Designing a minibinder for an Elizabethkingia GLPGLI family protein

The target is a GLPGLI family protein from Elizabethkingia, or possibly one domain of it.

Target sequence: MRKLIFILILSLFYSVKAQKNPVYRYVNISGHQGMTDEGNFRMMGEQNYLVILKDFEKEFKKINNGYNDYYRMYNLIGSVKKLTLYVSLIPKELVSEEDKARKEYRIFGDKRTLEVSYNLKTKKISKPKPSMILYDI

Starting binder sequence: EDVYRIRVGPDAPPVDVRATLEEGSPTVVEFESDGKRYAAVFFPADPPVAIIFTEDGTVLTRQTIERVQ

In silico complex, binder last:
């Protein structure tokens, strides 16, 4: 048995298992910086998804002036029963300058992180609530 | 409120759907075709665009839609 080949195969397996699931894209929507799953752009089409995000920020501005001290993480869930945009609100102080330079708005399990949902049919935005969601899954 | 004609597939019968479209805003309308439920998300454009979701949340089609007179 060639131990070197075996070690190389094992390290390859570990590398594959360590790869991230979603690919996140930086976005700036109506002056609000954040990220979203690239798959949402593929699902809806580039311009259509931007319309959804801009529509959310227009409606959200009516609530506490749109939470200007927060970065966004957007995720659209689409089904007949649940056409809903989920938005995590990340306090800007939680994102280091190093993470921003890498174009990654890193999210911690921090209780100051909030979540809202925007129902595309009713145009209702939920009451913000604490959320400790990690977006690297 | 206007009427828009959509199809869930090239061989499916057309369905007339009522919606009021607003610039810069998606409009969601649920409808039935051949006994199955769908959701159309309309985007105001010229001509308007619809994205049709199945009940399971799969994007079925994107289409420009005809306004019915």
């Amino acid at each position: 048995m060639r131990k070197l080949i075996f070690i190389l195969i094992l390290s390859l397996f570990y590398s594959v298992k360590a790869q991230k699931n979603p690919v996140y894209r930086y976005v700036n929507i109506s002056g609000h910086q954040g990220m979203t799953d690239e798959g949402n752009f593929r699902m809806m089409g580039e311009q259509n998804y931007l319309v959804i995000l801009k529509d959310f920020e227009k409606e959200f501005k009516k609530i506490n002036n749109g939470y200007n001290d927060y970065y966004r993480m957007y995720n659209l869930i689409g089904s007949v029963k649940k056409l809903t945009l989920y938005v995590s609100l990340i306090p800007k102080e939680l994102v280091s300058e190093e993470d921003k330079a890498r174009k990654e708005y890193r999210i911690f399990g921090d209780k100051r992180t909030l979540e809202v949902s925007y129902n595309l049919k009713t145009k209702k935005i939920s009451k913000p609530k604490p959320s400790m969601i990690l977006y690297d899954i | 409120e206007d009427v828009y004609r959509i199809r869930v597939g090239p061989d499916a019968p057309p369905v007339d759907v009522r919606a009021t479209l607003e610039e810069g805003s998606p409009t969601v309308v649920e409808f039935e075709s051949d006994g199955k439920r769908y959701a159309a998300v309309f985007f105001p454009a010229d001509p308007p665009v619809a994205i049709i979701f199945t009940e399971d949340g799969t994007v079925l089609t994107r289409q420009t839609i005809e306004r019915v007179q």

Every structure here, and every gain, loss or tie in binding, is computed rather than measured.

Candidate 1. Does the binder mutation G24Y damage the interface? Result: Yes, predicted binding suffers. The loop glycine only grazes the target's V51 and D55, and the much larger tyrosine does no more. The contacts leave the loss unexplained, though the loop may need glycine's backbone freedom. The starting design remains the current lead.

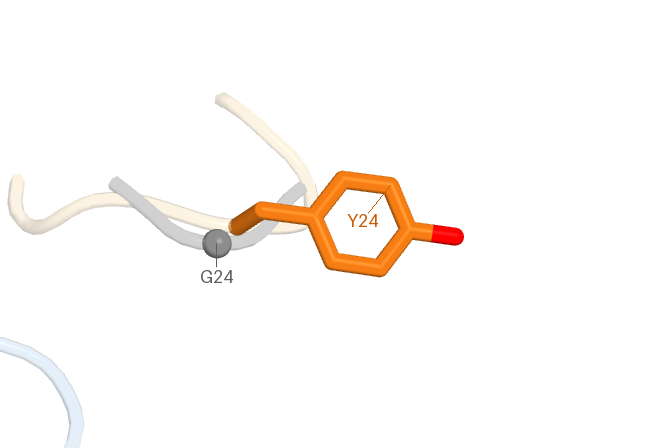
G24Y, with no target residue near enough to draw; close-ups show the old side chain in gray, the new in orange and target residues in blue. Here and below, any dashes link polar atoms that lie close in one sampled model; some don't hold up in repeat predictions, and the text doesn't count them.

Candidate 2. Does A45L weaken or strengthen binding? Result: It strengthens predicted binding. Alanine at this loop position makes no lasting contact, whereas leucine brushes Q47, N48 and V51 on a target helix. The longer nonpolar side chain probably covers a little surface that alanine cannot reach. A45L is carried forward into the current lead.

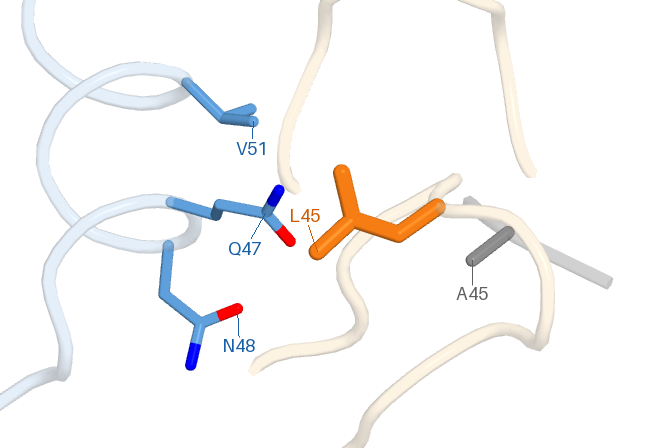
A45L with the target's Q47, N48 and V51.

Candidate 3. What consequence does V28I have for binding? Result: Predicted binding becomes much weaker. Isoleucine at this strand position meets the same target residues as valine: L83, L120 and K121. Elsewhere, however, the binder's V41 and F53 lose contact with the target's L83, and its S25 trades a hydrogen bond to the target's K123 for one to K58. The site seems so snug that an extra methylene group shifts the surrounding interface.

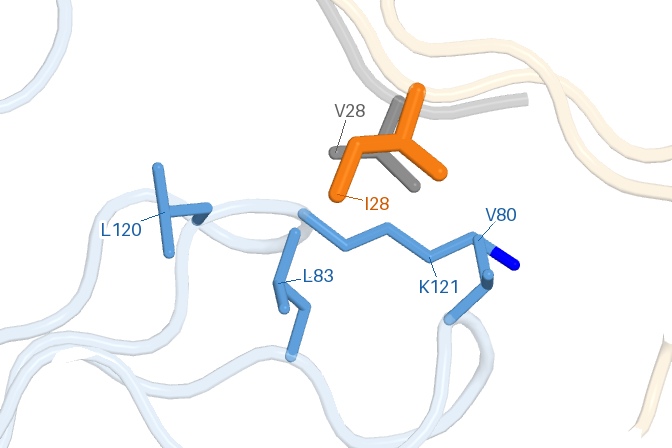
V28I with the target's V80, L83, L120 and K121.

Candidate 4. Is the P26E variant a weaker or stronger partner? Result: Far weaker, the prediction suggests. The loop proline rests against the target's I52 and D55, and its backbone forms a hydrogen bond with K123. With glutamate, the binder cannot be placed reliably, so its new contacts are unknown. Losing a rigid nonpolar ring and bringing negative charge toward D55 are both plausible causes.

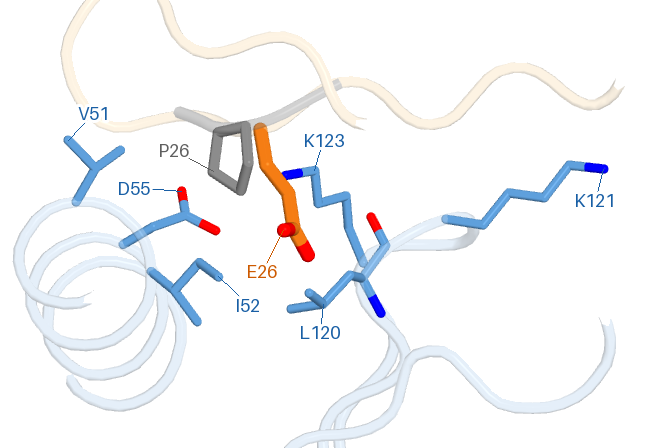
P26E laid onto the earlier design's pose, with the target's I52, D55, K123 and their neighbours.

Candidate 5. Would F53Y strengthen the binder's grip? Result: No, it greatly weakens the predicted grip. The strand phenylalanine lies against the target's M44, G78 and L83, and the tyrosine variant has no dependable binding pose. The only addition is a hydroxyl, which may lack room or a hydrogen-bonding partner in this largely nonpolar patch.

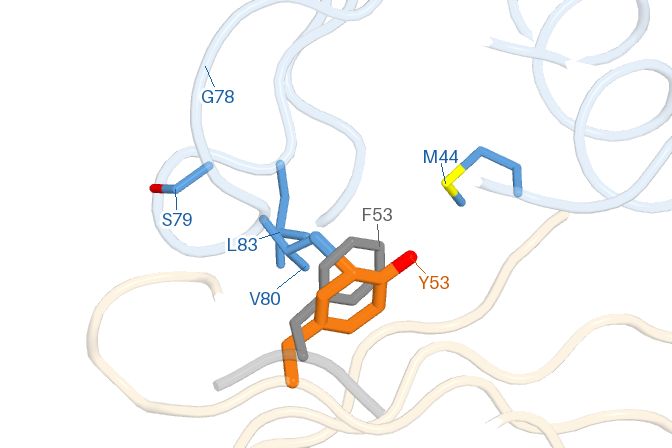
F53Y with the target's M44, G78, S79, V80 and L83.

Candidate 6. Is V28K an upgrade? Result: No, it is predicted to be a large downgrade. Valine nestles against the target's L83, L120 and K121, while lysine leaves the binder's placement uncertain. A long, positive side chain probably sits poorly beside leucines and another lysine. Since isoleucine also fares badly, size appears to matter here even without a charge.

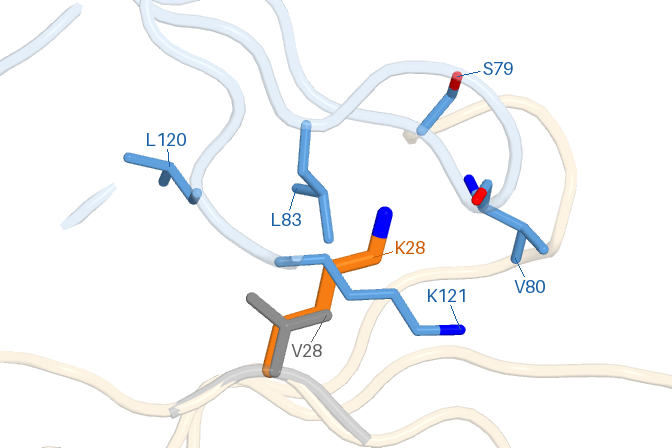
V28K laid onto the earlier design's pose, with the target's S79, V80, L83, L120 and K121.

Candidate 7. Does L45S harm the interface? Result: Yes, modelled binding suffers. Leucine's light contact with the target's Q47, N48 and V51 disappears, and the small, polar serine finds no consistent partner. Like the original alanine, it is probably too short to reach the helix. The current lead keeps L45.

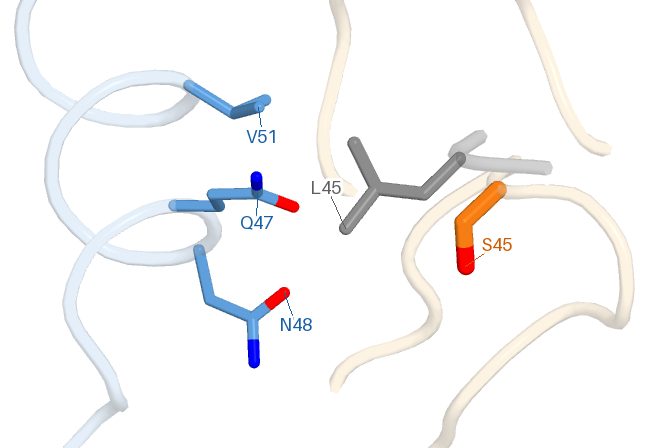
L45S with the target's Q47, N48 and V51.

Candidate 8. Does F43A weaken or strengthen binding? Result: It sharply weakens predicted binding. From its strand, the phenylalanine spreads across the target's M44, N48, V51 and I52. Cut back to alanine, it leaves a binder with no convincing pose. The ring is likely an anchor, burying helical surface that a methyl group cannot cover.

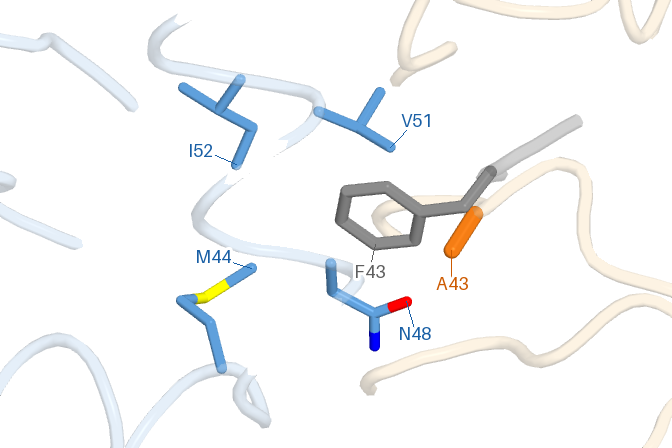
F43A with the target's M44, N48, V51 and I52.

Candidate 9. What does V59K do to binding? Result: Binding is expected to become weaker. The loop valine leans on the target's M43, and lysine replaces that contact with a hydrogen bond to the M43 backbone. Meanwhile, the binder's R62 loses its hydrogen bond to the backbone of the target's R42. The new bond apparently does not repay the lost packing and the disturbed neighbour.

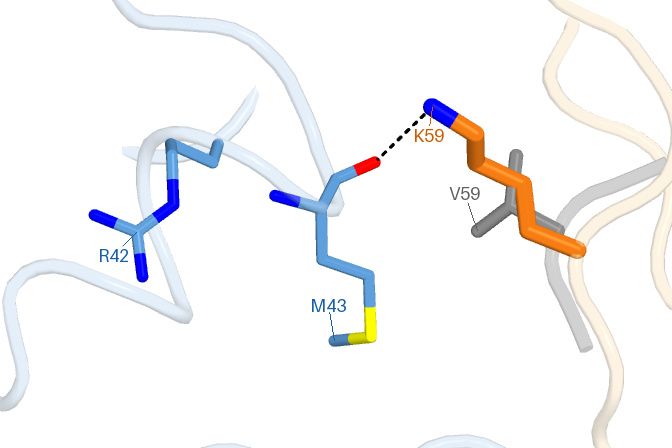
V59K with the target's R42 and M43.

Candidate 10. Is the F43K variant a weaker or stronger partner? Result: Much weaker, by prediction. Phenylalanine's fit against the target's M44, N48, V51 and I52 again gives way to an unreliable pose. Lysine has the length that alanine lacks, but it is flexible and charged. Together, the variants suggest that this spot needs broad nonpolar bulk.

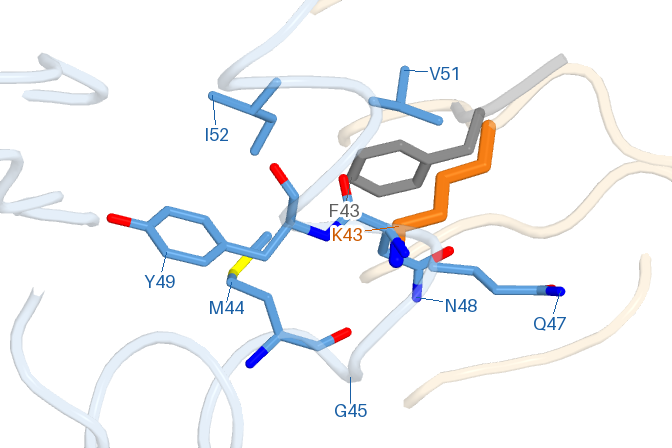
F43K laid onto the earlier design's pose, with target residues including M44, N48, V51 and I52.

Candidate 11. Would T54S tighten the binder's hold? Result: No, predicted binding stays roughly where it is. The loop threonine skims the target's S79 and V80, while serine skims only V80. The missing methyl group seems to contribute little at this edge of the interface. The current lead keeps T54.

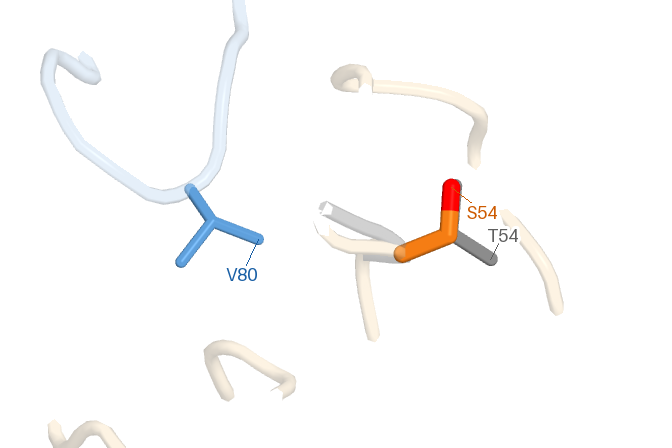
T54S with the target's V80.

Candidate 12. Is G24Q an upgrade? Result: No, it is a predicted downgrade. Glycine and glutamine both make only glancing contact with the target's V51, D55 and K58, but the binder's nearby P26 now loses its packing against the target's I52. As with tyrosine, a side chain adds no useful contact and may alter the shape of the loop.

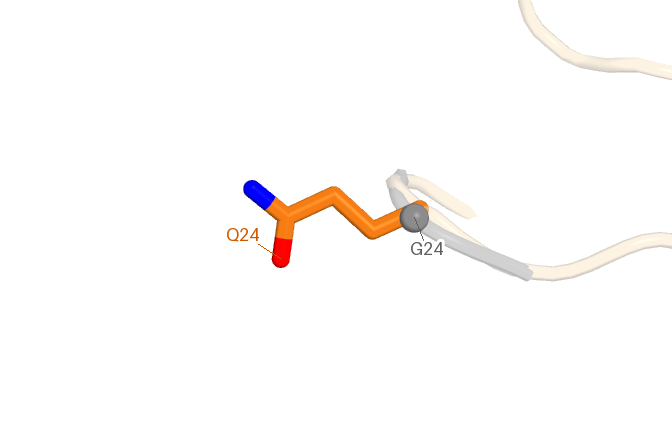
G24Q, with no target residue near enough to draw.

Candidate 13. Does L45V damage the interface? Result: Yes, binding is predicted to suffer. Valine settles against the target's Q47 but gives up leucine's light touch on N48 and V51. Alanine, serine and valine all trail leucine, which suggests that reach across the helix matters more than one closer contact.

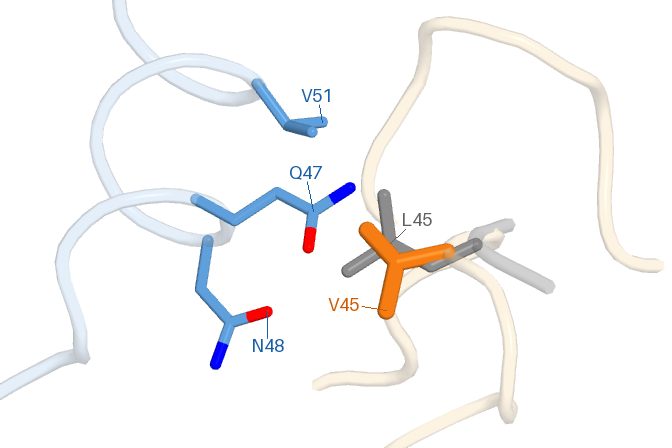
L45V with the target's Q47, N48 and V51.

Candidate 14. Does P44F weaken or strengthen binding? Result: It weakens computed binding. The loop proline just reaches the target's V51, whereas phenylalanine makes no persistent contact. The binder's P26 also slips off the target's I52. Proline may matter mainly for shaping the loop between the binder's F43 and L45.

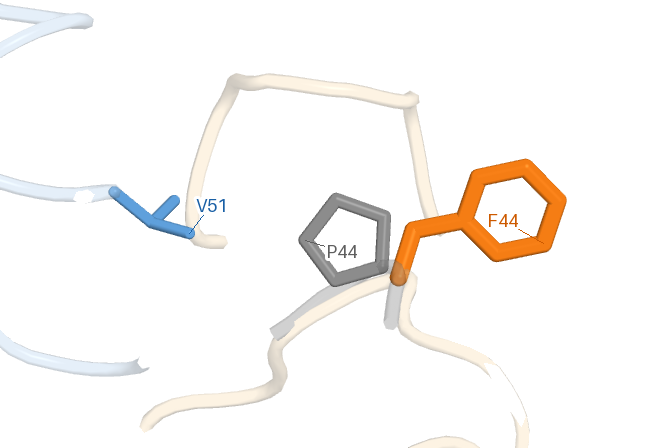
P44F with the target's V51.

Candidate 15. What consequence does V49T have for binding? Result: Predicted binding becomes stronger. The strand valine only brushes the target's N48. Threonine has nearly the same shape, but its hydroxyl forms a hydrogen bond with that asparagine. The binder's L45 also now sits firmly against the target's Q47 and V51. The gain plausibly comes from matching a polar partner without adding bulk. V49T joins A45L in the current lead.

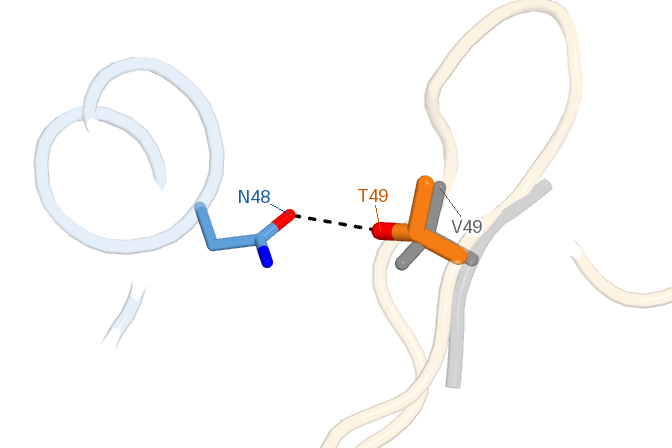
V49T with the target's N48.

Candidate 16. Is the R62N variant a weaker or stronger partner? Result: Neither, as far as the prediction shows. The strand arginine forms a hydrogen bond with the backbone of the target's R42 and lies along M44 and G45. Asparagine bonds to the target's N48 instead, while the binder's I51 loses contact with N48. The gains and losses seem to cancel, and the current lead keeps R62.

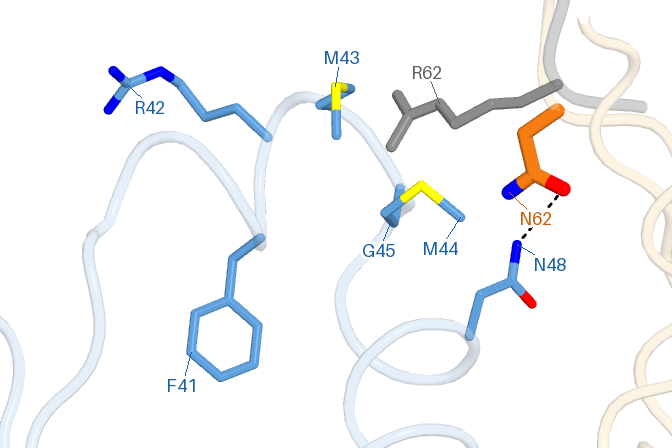
R62N with target residues including R42, M44, G45 and N48.

Candidate 17. Would P26D strengthen the binder's grip? Result: No, the predicted grip is far weaker. Aspartate keeps the backbone hydrogen bond to the target's K123 and adds a salt bridge with it. However, it loses proline's packing against the target's I52 and D55 and puts a negative charge close to D55. As with glutamate, repulsion and the missing ring are the likely costs, and the salt bridge evidently cannot offset them.

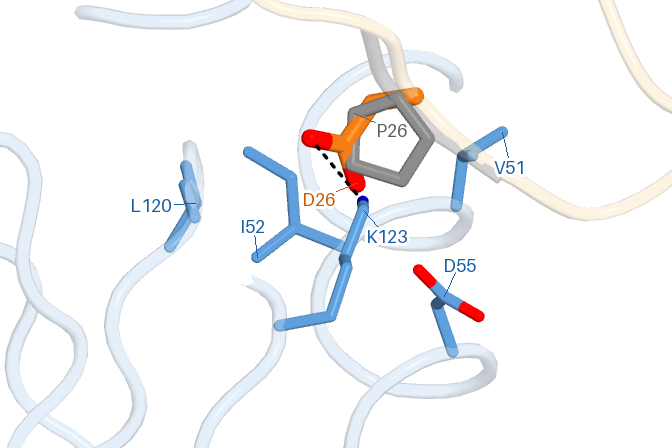
P26D with the target's V51, I52, D55, L120 and K123.

Candidate 18. Is I51V an upgrade? Result: Yes, it is a predicted upgrade. Isoleucine at this binder strand position touches the target's M44 and N48, while the shorter valine keeps only M44. The contacts alone do not explain the gain, though valine may ease crowding near N48, the partner of the binder's T49. I51V is carried forward.

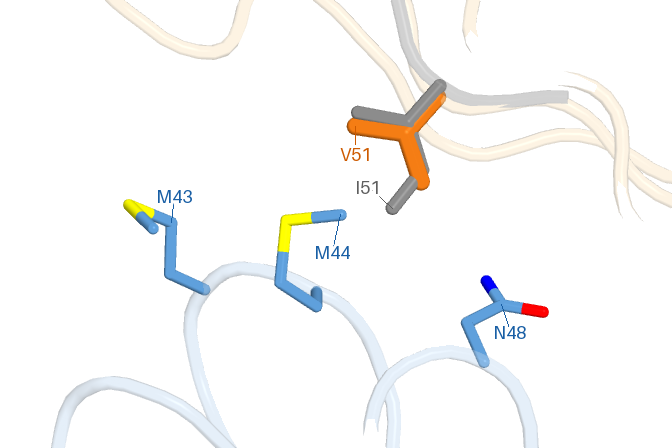
The binder's I51V with the target's M43, M44 and N48.

The best design overall is A45L/V49T/I51V. It is predicted to bind far better than the starting design, and its interface is modelled with confidence.

Final binder sequence: EDVYRIRVGPDAPPVDVRATLEEGSPTVVEFESDGKRYAAVFFPLDPPTAVIFTEDGTVLTRQTIERVQ

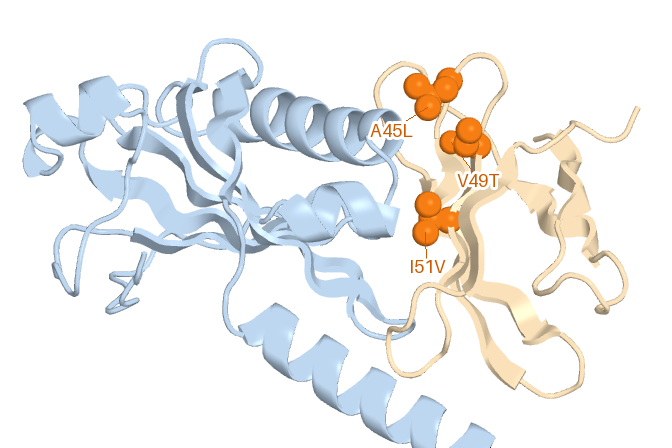
The whole final complex, with the target in pale blue, the binder in pale orange and the side chains that differ from the start as orange spheres.

What does this target want from a binder? The predictions favor a closely fitted nonpolar core. The binder's F43 supplies a broad ring over the target's M44, N48, V51 and I52, and its F53 supplies a ring without a hydroxyl against M44, G78 and L83. Compact valine is preferred at binder position 28, facing the target's L83, L120 and K121, and at position 51, facing M44. Proline at binder position 26 suits the target's I52 and D55.

Around that core, the predictions favor leucine's reach at binder position 45, a small hydroxyl side chain at 49 to pair with the target's N48, and nonpolar valine at 59 against the target's M43. The binder's G24 and P44 are best kept, probably for loop shape, while position 54 tolerates serine and 62 tolerates asparagine. The modelled interface also retains the binder's S25 hydrogen bonds to the target's D55 and K123, its E30 salt bridge with K121, and its A39 and V41 against V80 and L83, though no candidate mutates those binder positions.

The predictions argue against acidic residues at binder position 26, lysine at 28, 43 or 59, even slight extra bulk at 28 or 53, and smaller side chains at 43 or 45. They favor a new polar contact where it leaves the surrounding packing intact.